A binder for bacterial histone H1 has to cover a helical surface where aromatic and aliphatic side chains lie close to acidic and basic ones. The chemical problem is to bury the greasy groups without stranding their charged neighbours away from water or a partner.

The target sequence: MSRFTELRDLVNSFEKDFIKFYDKGNKSAGTRVRKAMNELKRKAQEIRKEVQELKAKMTEGGENPPTQ

The starting design, an 83-residue minibinder: SEREAIRFVRRVIRVAKRLIREMFETGNLELLEELLDVLYDSLTYLQAAERGASPEELERKRRRTERALRRVIRENERDRAAQ

Predicted structure:
């Protein structure tokens, strides 16, 4: 569930398939490597959006106390 | 060469596994996004090698990705030193 655990598992899975395809010649892993790379790209975009939302919250009122 | 590109991507993966943990610990998720872009770029370098791209294109892609990797590593080191 955590963003760290999700990303760690994605990268570890990518590494395993990368090794199977490129180091050990397992051709079936090639499709999985390409798919995982697209998933990593999408995850990076999700993280970028989450960061932008957090920054907007901090500057506009997400963290500021209601003192007015 | 394809073999060189494979070795390069393996190095980027190893660096990424370590840096991801460190970047979550420091909270620099923007730098984390940049790291993932470097990983993606390293694979585009490998794909170019697989399709037989010119030595000039391969060297250009390798240099671009390596510069980006070094920058992310340096920025992460600065973040950690500020802890």
């Amino acid at each position: 569930m955590s963003r760290f655990t999700e990303l760690r598992d994605l990268v570890n899975s990518f590494e395993k398939d990368f090794i199977k395809f490129y180091d050990k010649g397992n051709k079936s892993a090639g499709t999985r490597v390409r798919k995982a790379m697209n998933e990593l790209k999408r995850k990076a975009q999700e993280i970028r959006k989450e960061v932008q939302e957090l920054k907007a919250k901090m500057t506009e009122g997400g963290e500021n106390p209601p003192t007015q | 060469s394809e073999r060189e590109a494979i070795r390069f991507v393996r190095r980027v993966i190893r660096v990424a596994k370590r840096l991801i943990r460190e970047m979550f610990e420091t909270g620099n998720l923007e730098l984390l996004e940049e790291l993932l872009d470097v990983l993606y770029d390293s694979l585009t370098y490998l794909q170019a090698a697989e399709r037989g791209a010119s030595p000039e294109e391969l060297e250009r892609k390798r240099r671009r990705t390596e510069r980006a990797l070094r920058r992310v590593i340096r920025e992460n080191e600065r973040d950690r030193a500020a802890q």

Every structure and binding effect described here was computed, and none was measured. Each variant was made from the current lead, initially the starting design, and compared with it.

## Variant 1: I6W+I20L

Binding with I6W+I20L was predicted to worsen. On binder helix 1, W6 kept the isoleucine's contacts with target F18 and Y22 and added D23, while L20 still lay against target F4 and L7. However, binder R10 lost target F18 and binder F24 lost target R3, suggesting that the new shapes disturbed the seating of the helix.

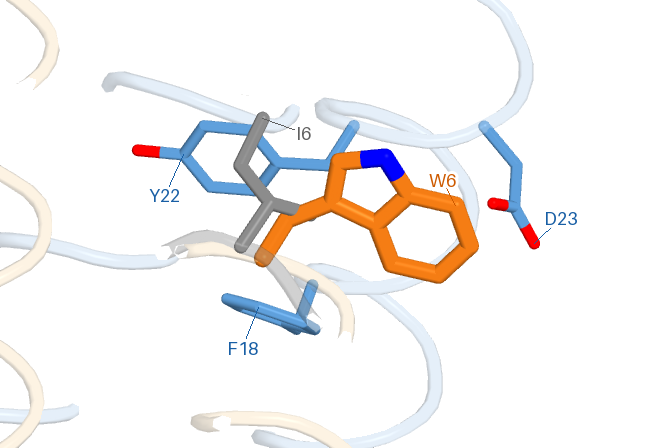
I6W beside target F18, Y22 and D23, with the old side chain gray, the new one orange and target residues blue. The close-ups each come from a single predicted structure, whose polar contacts are dashed; the text follows the consensus of the predictions, so the two can differ.

## Variant 2: I13R+I20A

The binder bearing I13R+I20A fell far below the current lead in predicted binding. Binder I13 had rested against target F14, E15 and F18, and binder I20 against target F4 and L7. No reliable bound arrangement emerged, so it is only an inference that adding charge at one hydrophobic patch and removing bulk at another undermined the interface.

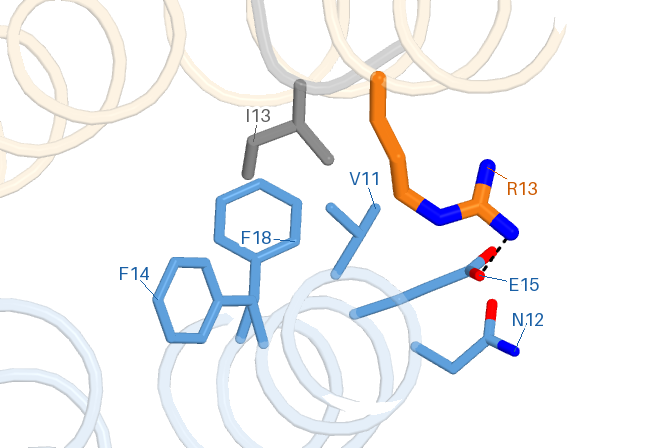
I13R with target V11, N12, F14, E15 and F18.

## Variant 3: I13V+E30P

In the model, I13V+E30P rendered the binder less sticky toward the target. V13, one carbon smaller, retained target F14 and E15 but no longer reached F18. On binder helix 2, P30 touched target R48 in place of the glutamate's salt bridge to target K55. Thinner packing or proline's backbone constraints may have been responsible.

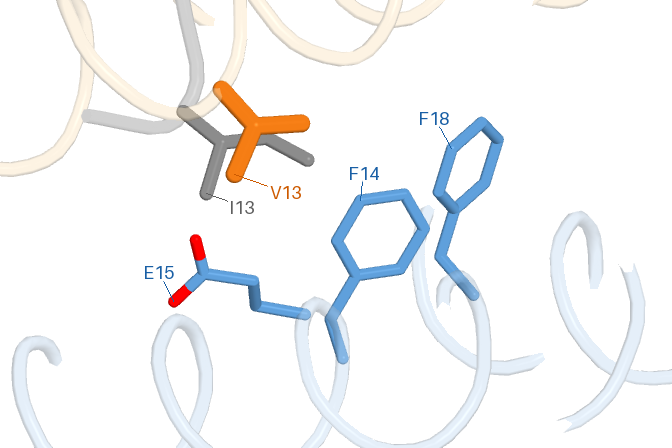
I13V with target F14, E15 and F18.

## Variant 4: L43I+L46K

When L43I+L46K was introduced on helix 2, the predicted complex was weaker. Binder position 43 moved from target M37 to F14 and F18. K46 kept target Y22 but lost F18, and binder E50 lost both its hydrogen bond and its packing with Y22. Lysine may cover this aromatic patch less well than leucine, though neither mutation was tried alone.

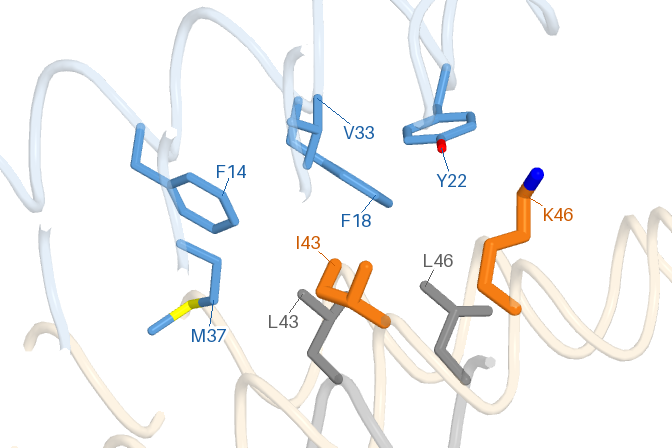
L43I+L46K with target F14, F18, Y22, V33 and M37.

## Variant 5: R10N+L39I

The thing to know about R10N+L39I is that it weakened the computed interaction. N10 still touched target F18 but lacked the arginine's salt bridge to target D23. On helix 2, I39 met target F14 and M37, as leucine had. The cost could have come from the missing charge pair or from isoleucine's branching near the backbone, which suits a helix less well.

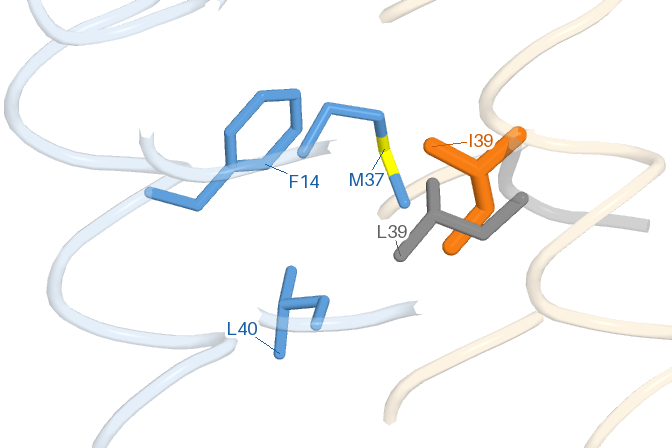
L39I with target F14, M37 and L40.

## Variant 6: V9H+E30Y

Predicted binding worsened with V9H+E30Y. H9 stayed against target F18, putting a polar ring where valine had offered only hydrocarbon, plausibly a poorer match. Y30 gave up the salt bridge to target K55 and only grazed R48. Binder R21 also lost touch with target F4.

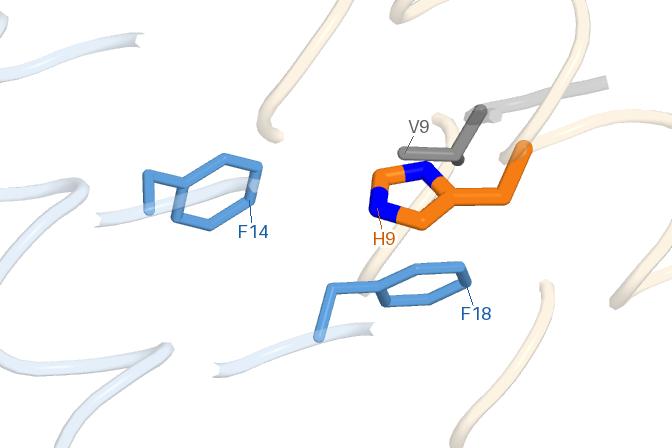
V9H with target F14 and F18.

## Variant 7: E30I+Y40A

The binder bearing E30I+Y40A was predicted to perform like the current lead, which stayed in place. I30 had no lasting target partner, and A40 kept target M37 while losing the tyrosine's contact with K41. Unless the two effects cancelled, neither the bridge to target K55 nor the ring at binder position 40 contributed much.

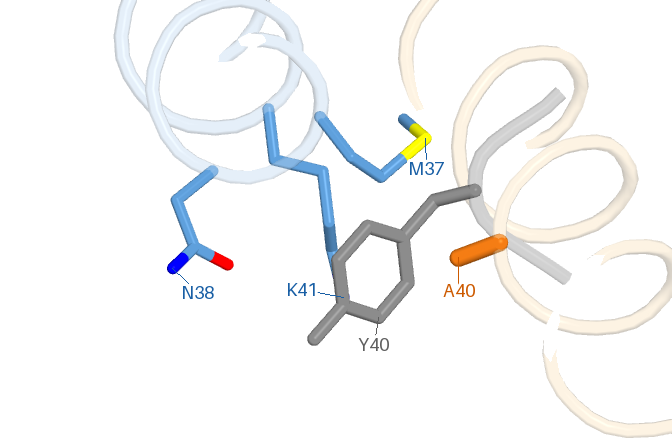
Y40A with target M37, N38 and K41.

## Variant 8: E2R+I6Y

E2R+I6Y rendered the modelled binder stickier toward the target, and this variant became the current lead. Near the start of helix 1, where E2 had made no stable contact, R2 hydrogen-bonded to the backbone of target Y22. Y6 preserved the packing on target F18 and Y22 and also reached D23, forming a hydrogen bond that tryptophan had not made. Tyrosine's ring and hydroxyl seem suited to this boundary between aromatic and acidic residues, although either mutation could account for the gain.

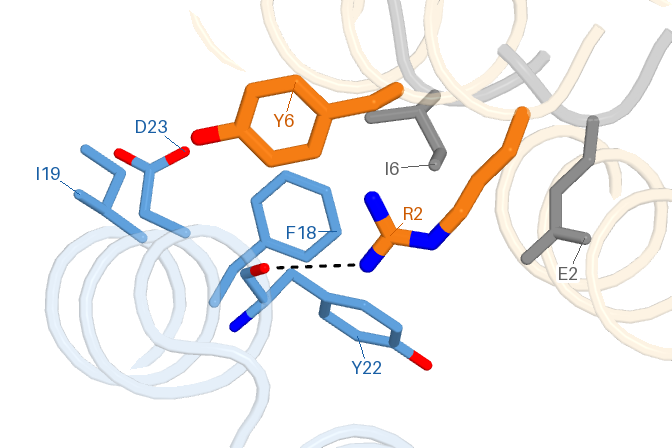
E2R+I6Y with target F18, I19, Y22 and D23.

## Variant 9: K17M+L36T

When K17M+L36T was introduced, the computed complex was far weaker. M17 settled against target V11 and N12, forfeiting the lysine's salt bridge to E15, which paired with binder R14 instead. Binder L36 had contacted target M37, L40 and K41, whereas T36 reached only A44, and binder L39 lost target F14. A small polar residue probably filled this largely hydrophobic stretch poorly, and losing the lysine may have added to the cost.

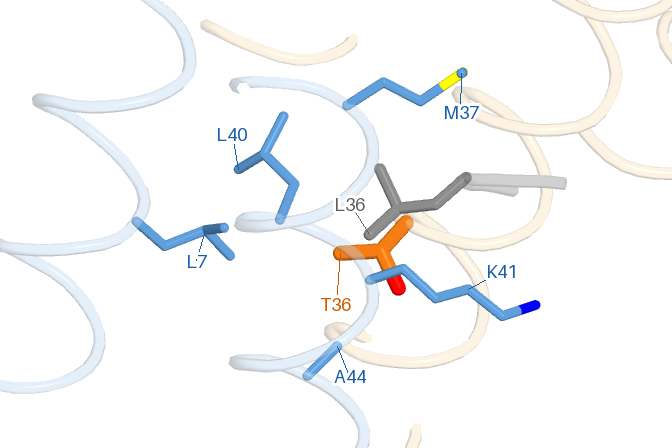
L36T with target L7, M37, L40, K41 and A44.

## Variant 10: E30K+E50Q

The main point about E30K+E50Q is that it strengthened the predicted interaction, so both mutations were carried forward. Before and after, binder position 30 lay against target R48 and position 50 against target Y22. Elsewhere, binder E33 and L43 lost packing on target R48 and V33, respectively. Helix 2 became less acidic, but the contacts do not explain the gain.

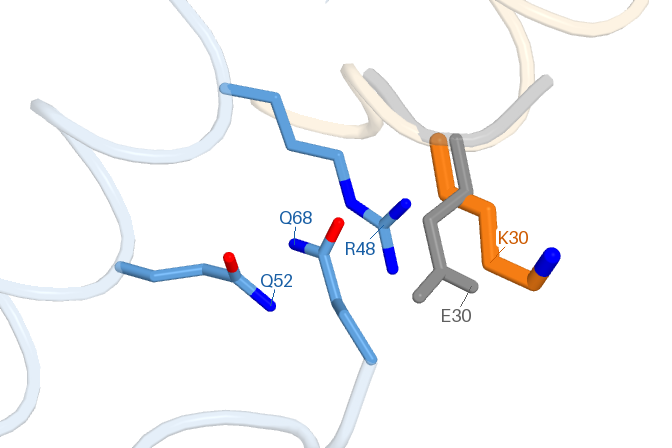
E30K with target R48, Q52 and Q68.

## Variant 11: L29Q+K30W

Binding with L29Q+K30W was predicted to worsen sharply. Binder L29 had nestled against target I47, R48 and V51, but Q29 merely brushed I47. W30 gave up the lysine's packing on target R48 for a glancing contact with V51. This end of helix 2 apparently lost its hydrophobic hold, despite the large new ring.

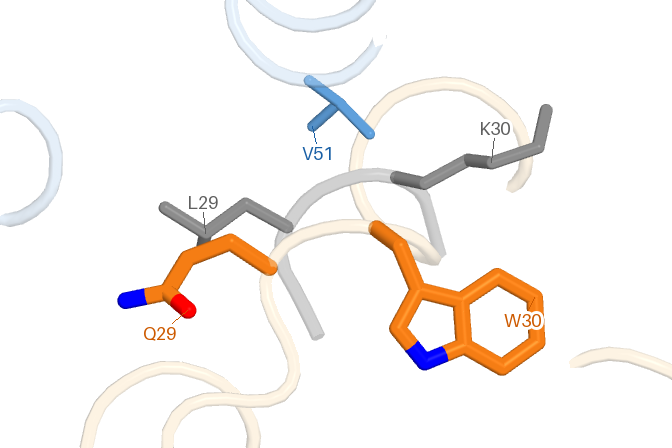
L29Q+K30W near target V51, with the old binder overlaid on the new pose.

## Variant 12: F24A+E33A

The binder bearing F24A+E33A outperformed the current lead in predicted binding and replaced it. Binder F24 had touched target R3, F4, L7 and I47, while A24 kept only F4. A33 gave up a salt bridge to target R48 and sat against A44, I47 and R48. The binder shifted, bringing its I20 onto target R8 and V11 and its M23 onto target F4, while its L29 left target R48 and V51. Trimming the side chains may have let the helices settle into a better fit.

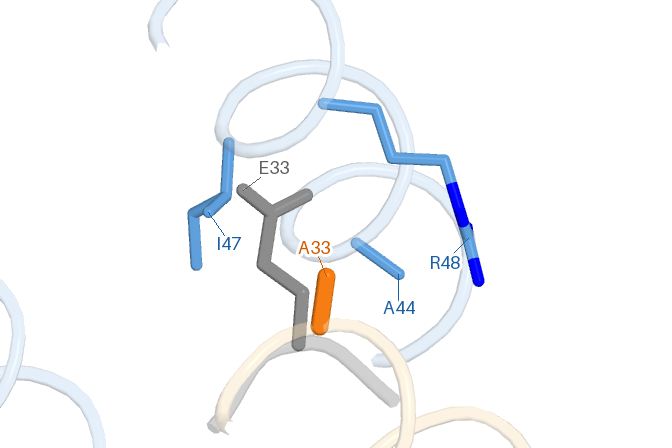
E33A with target A44, I47 and R48, the old binder overlaid on the new pose.

## Variant 13: R10L+Q50E

By prediction, R10L+Q50E made the binder no more or less sticky, and it was not kept. L10 contacted target F18 and I19 just like the arginine, which in this lead had no salt bridge to lose. E50 matched the glutamine's packing and hydrogen bond with target Y22. Charge at these positions seemed to matter little in this pose.

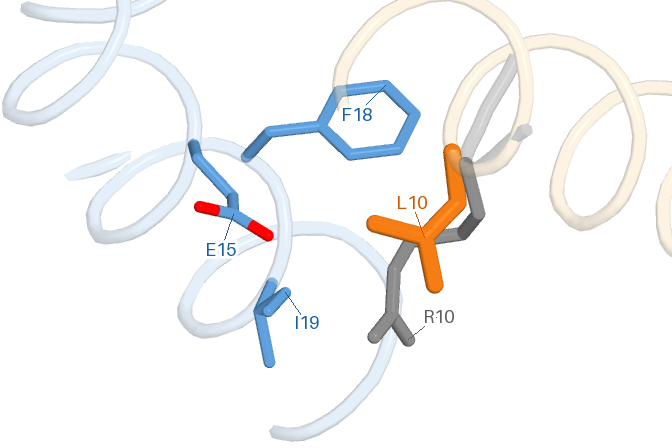
R10L with target E15, F18 and I19.

## Variant 14: L29V+L36A

With L29V+L36A introduced, the modelled complex was weaker. V29 held target R3 and F4 but lost I47, and A36 held target L7 and A44 but lost K43. Binder K17, I20 and K30 also lost some packing. Shortening these leucines probably left the hydrophobic interface underfilled.

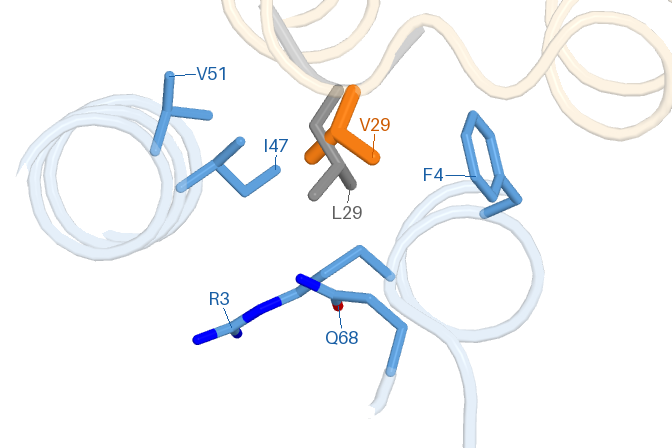
L29V with target R3, F4, I47 and V51.

## Variant 15: M23I+L32W

The thing to know about M23I+L32W is that it left the predicted interaction about the same, so the current lead stood. I23 withdrew from target F4, and W32 kept target R3, F4 and L7 but not I47. Binder I20 and L29 also shed contacts. New packing by binder R21 on target F4 and binder L39 on target F14 may have compensated.

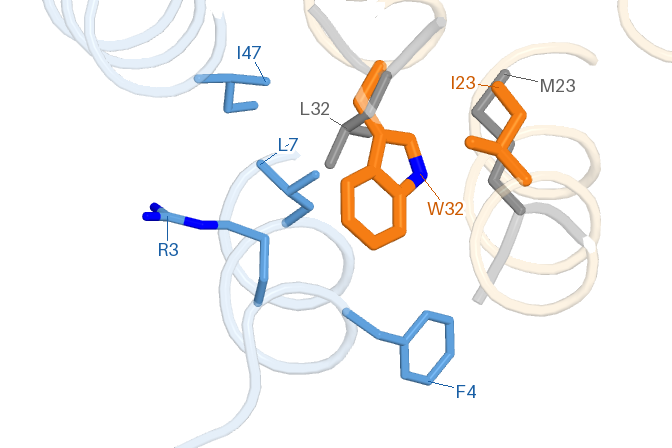
M23I+L32W with target R3, F4, L7 and I47.

## Variant 16: L32M+Q47V

Computed binding worsened with L32M+Q47V. Binder L32 had spanned target R3, F4, L7 and I47, whereas M32 touched only L7, and binder L29 lost target F4 and I47. Farther along helix 2, V47 did not maintain the glutamine's contact with target M37. Reduced coverage at either site could explain the decline.

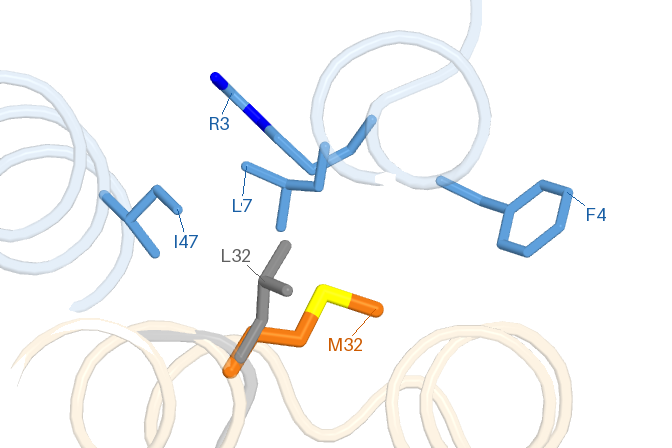
L32M with target R3, F4, L7 and I47.

## What the target wants from a binder

The best design was variant 12, carrying E2R+I6Y+F24A+E30K+E33A+E50Q. Its predicted binding was far better than that of the start, and its interface was modelled with confidence.

Its sequence: SRREAYRFVRRVIRVAKRLIREMAETGNLKLLAELLDVLYDSLTYLQAAQRGASPEELERKRRRTERALRRVIRENERDRAAQ

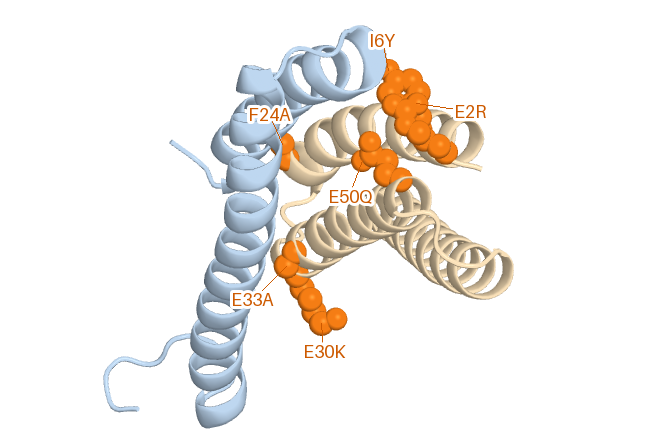
The final complex, with the target pale blue, the binder pale orange and side chains that differ from the start as orange spheres.

The predictions favored a hydrophobic face running across two binder helices. On helix 1, V9 and I13 covered target F18, and I20 covered target F4, L7 and V11. On helix 2, L29, L32 and L36 filled the region around target F4, L7, A44 and I47, while L43 and L46 met the aromatic patch of target F14, F18 and Y22. Because mutations came in pairs, preferences at single positions remain inferences.

Around that face, the favored design placed binder R2, Y6 and Q50 against target Y22 and paired binder K17 with target E15. Alanines at binder positions 24 and 33 were favored together, even at the cost of an aromatic ring and a salt bridge. Leucine at 10, tryptophan at 32, alanine at 40 and glutamate at 50 were tolerated in the pairs tried.

The predictions argued against shortening the aliphatic side chains at binder positions 13, 20, 29 and 36. Above all, they disfavored polar or charged residues at 13, 29 or 36, a feature of each of the largest losses in predicted binding.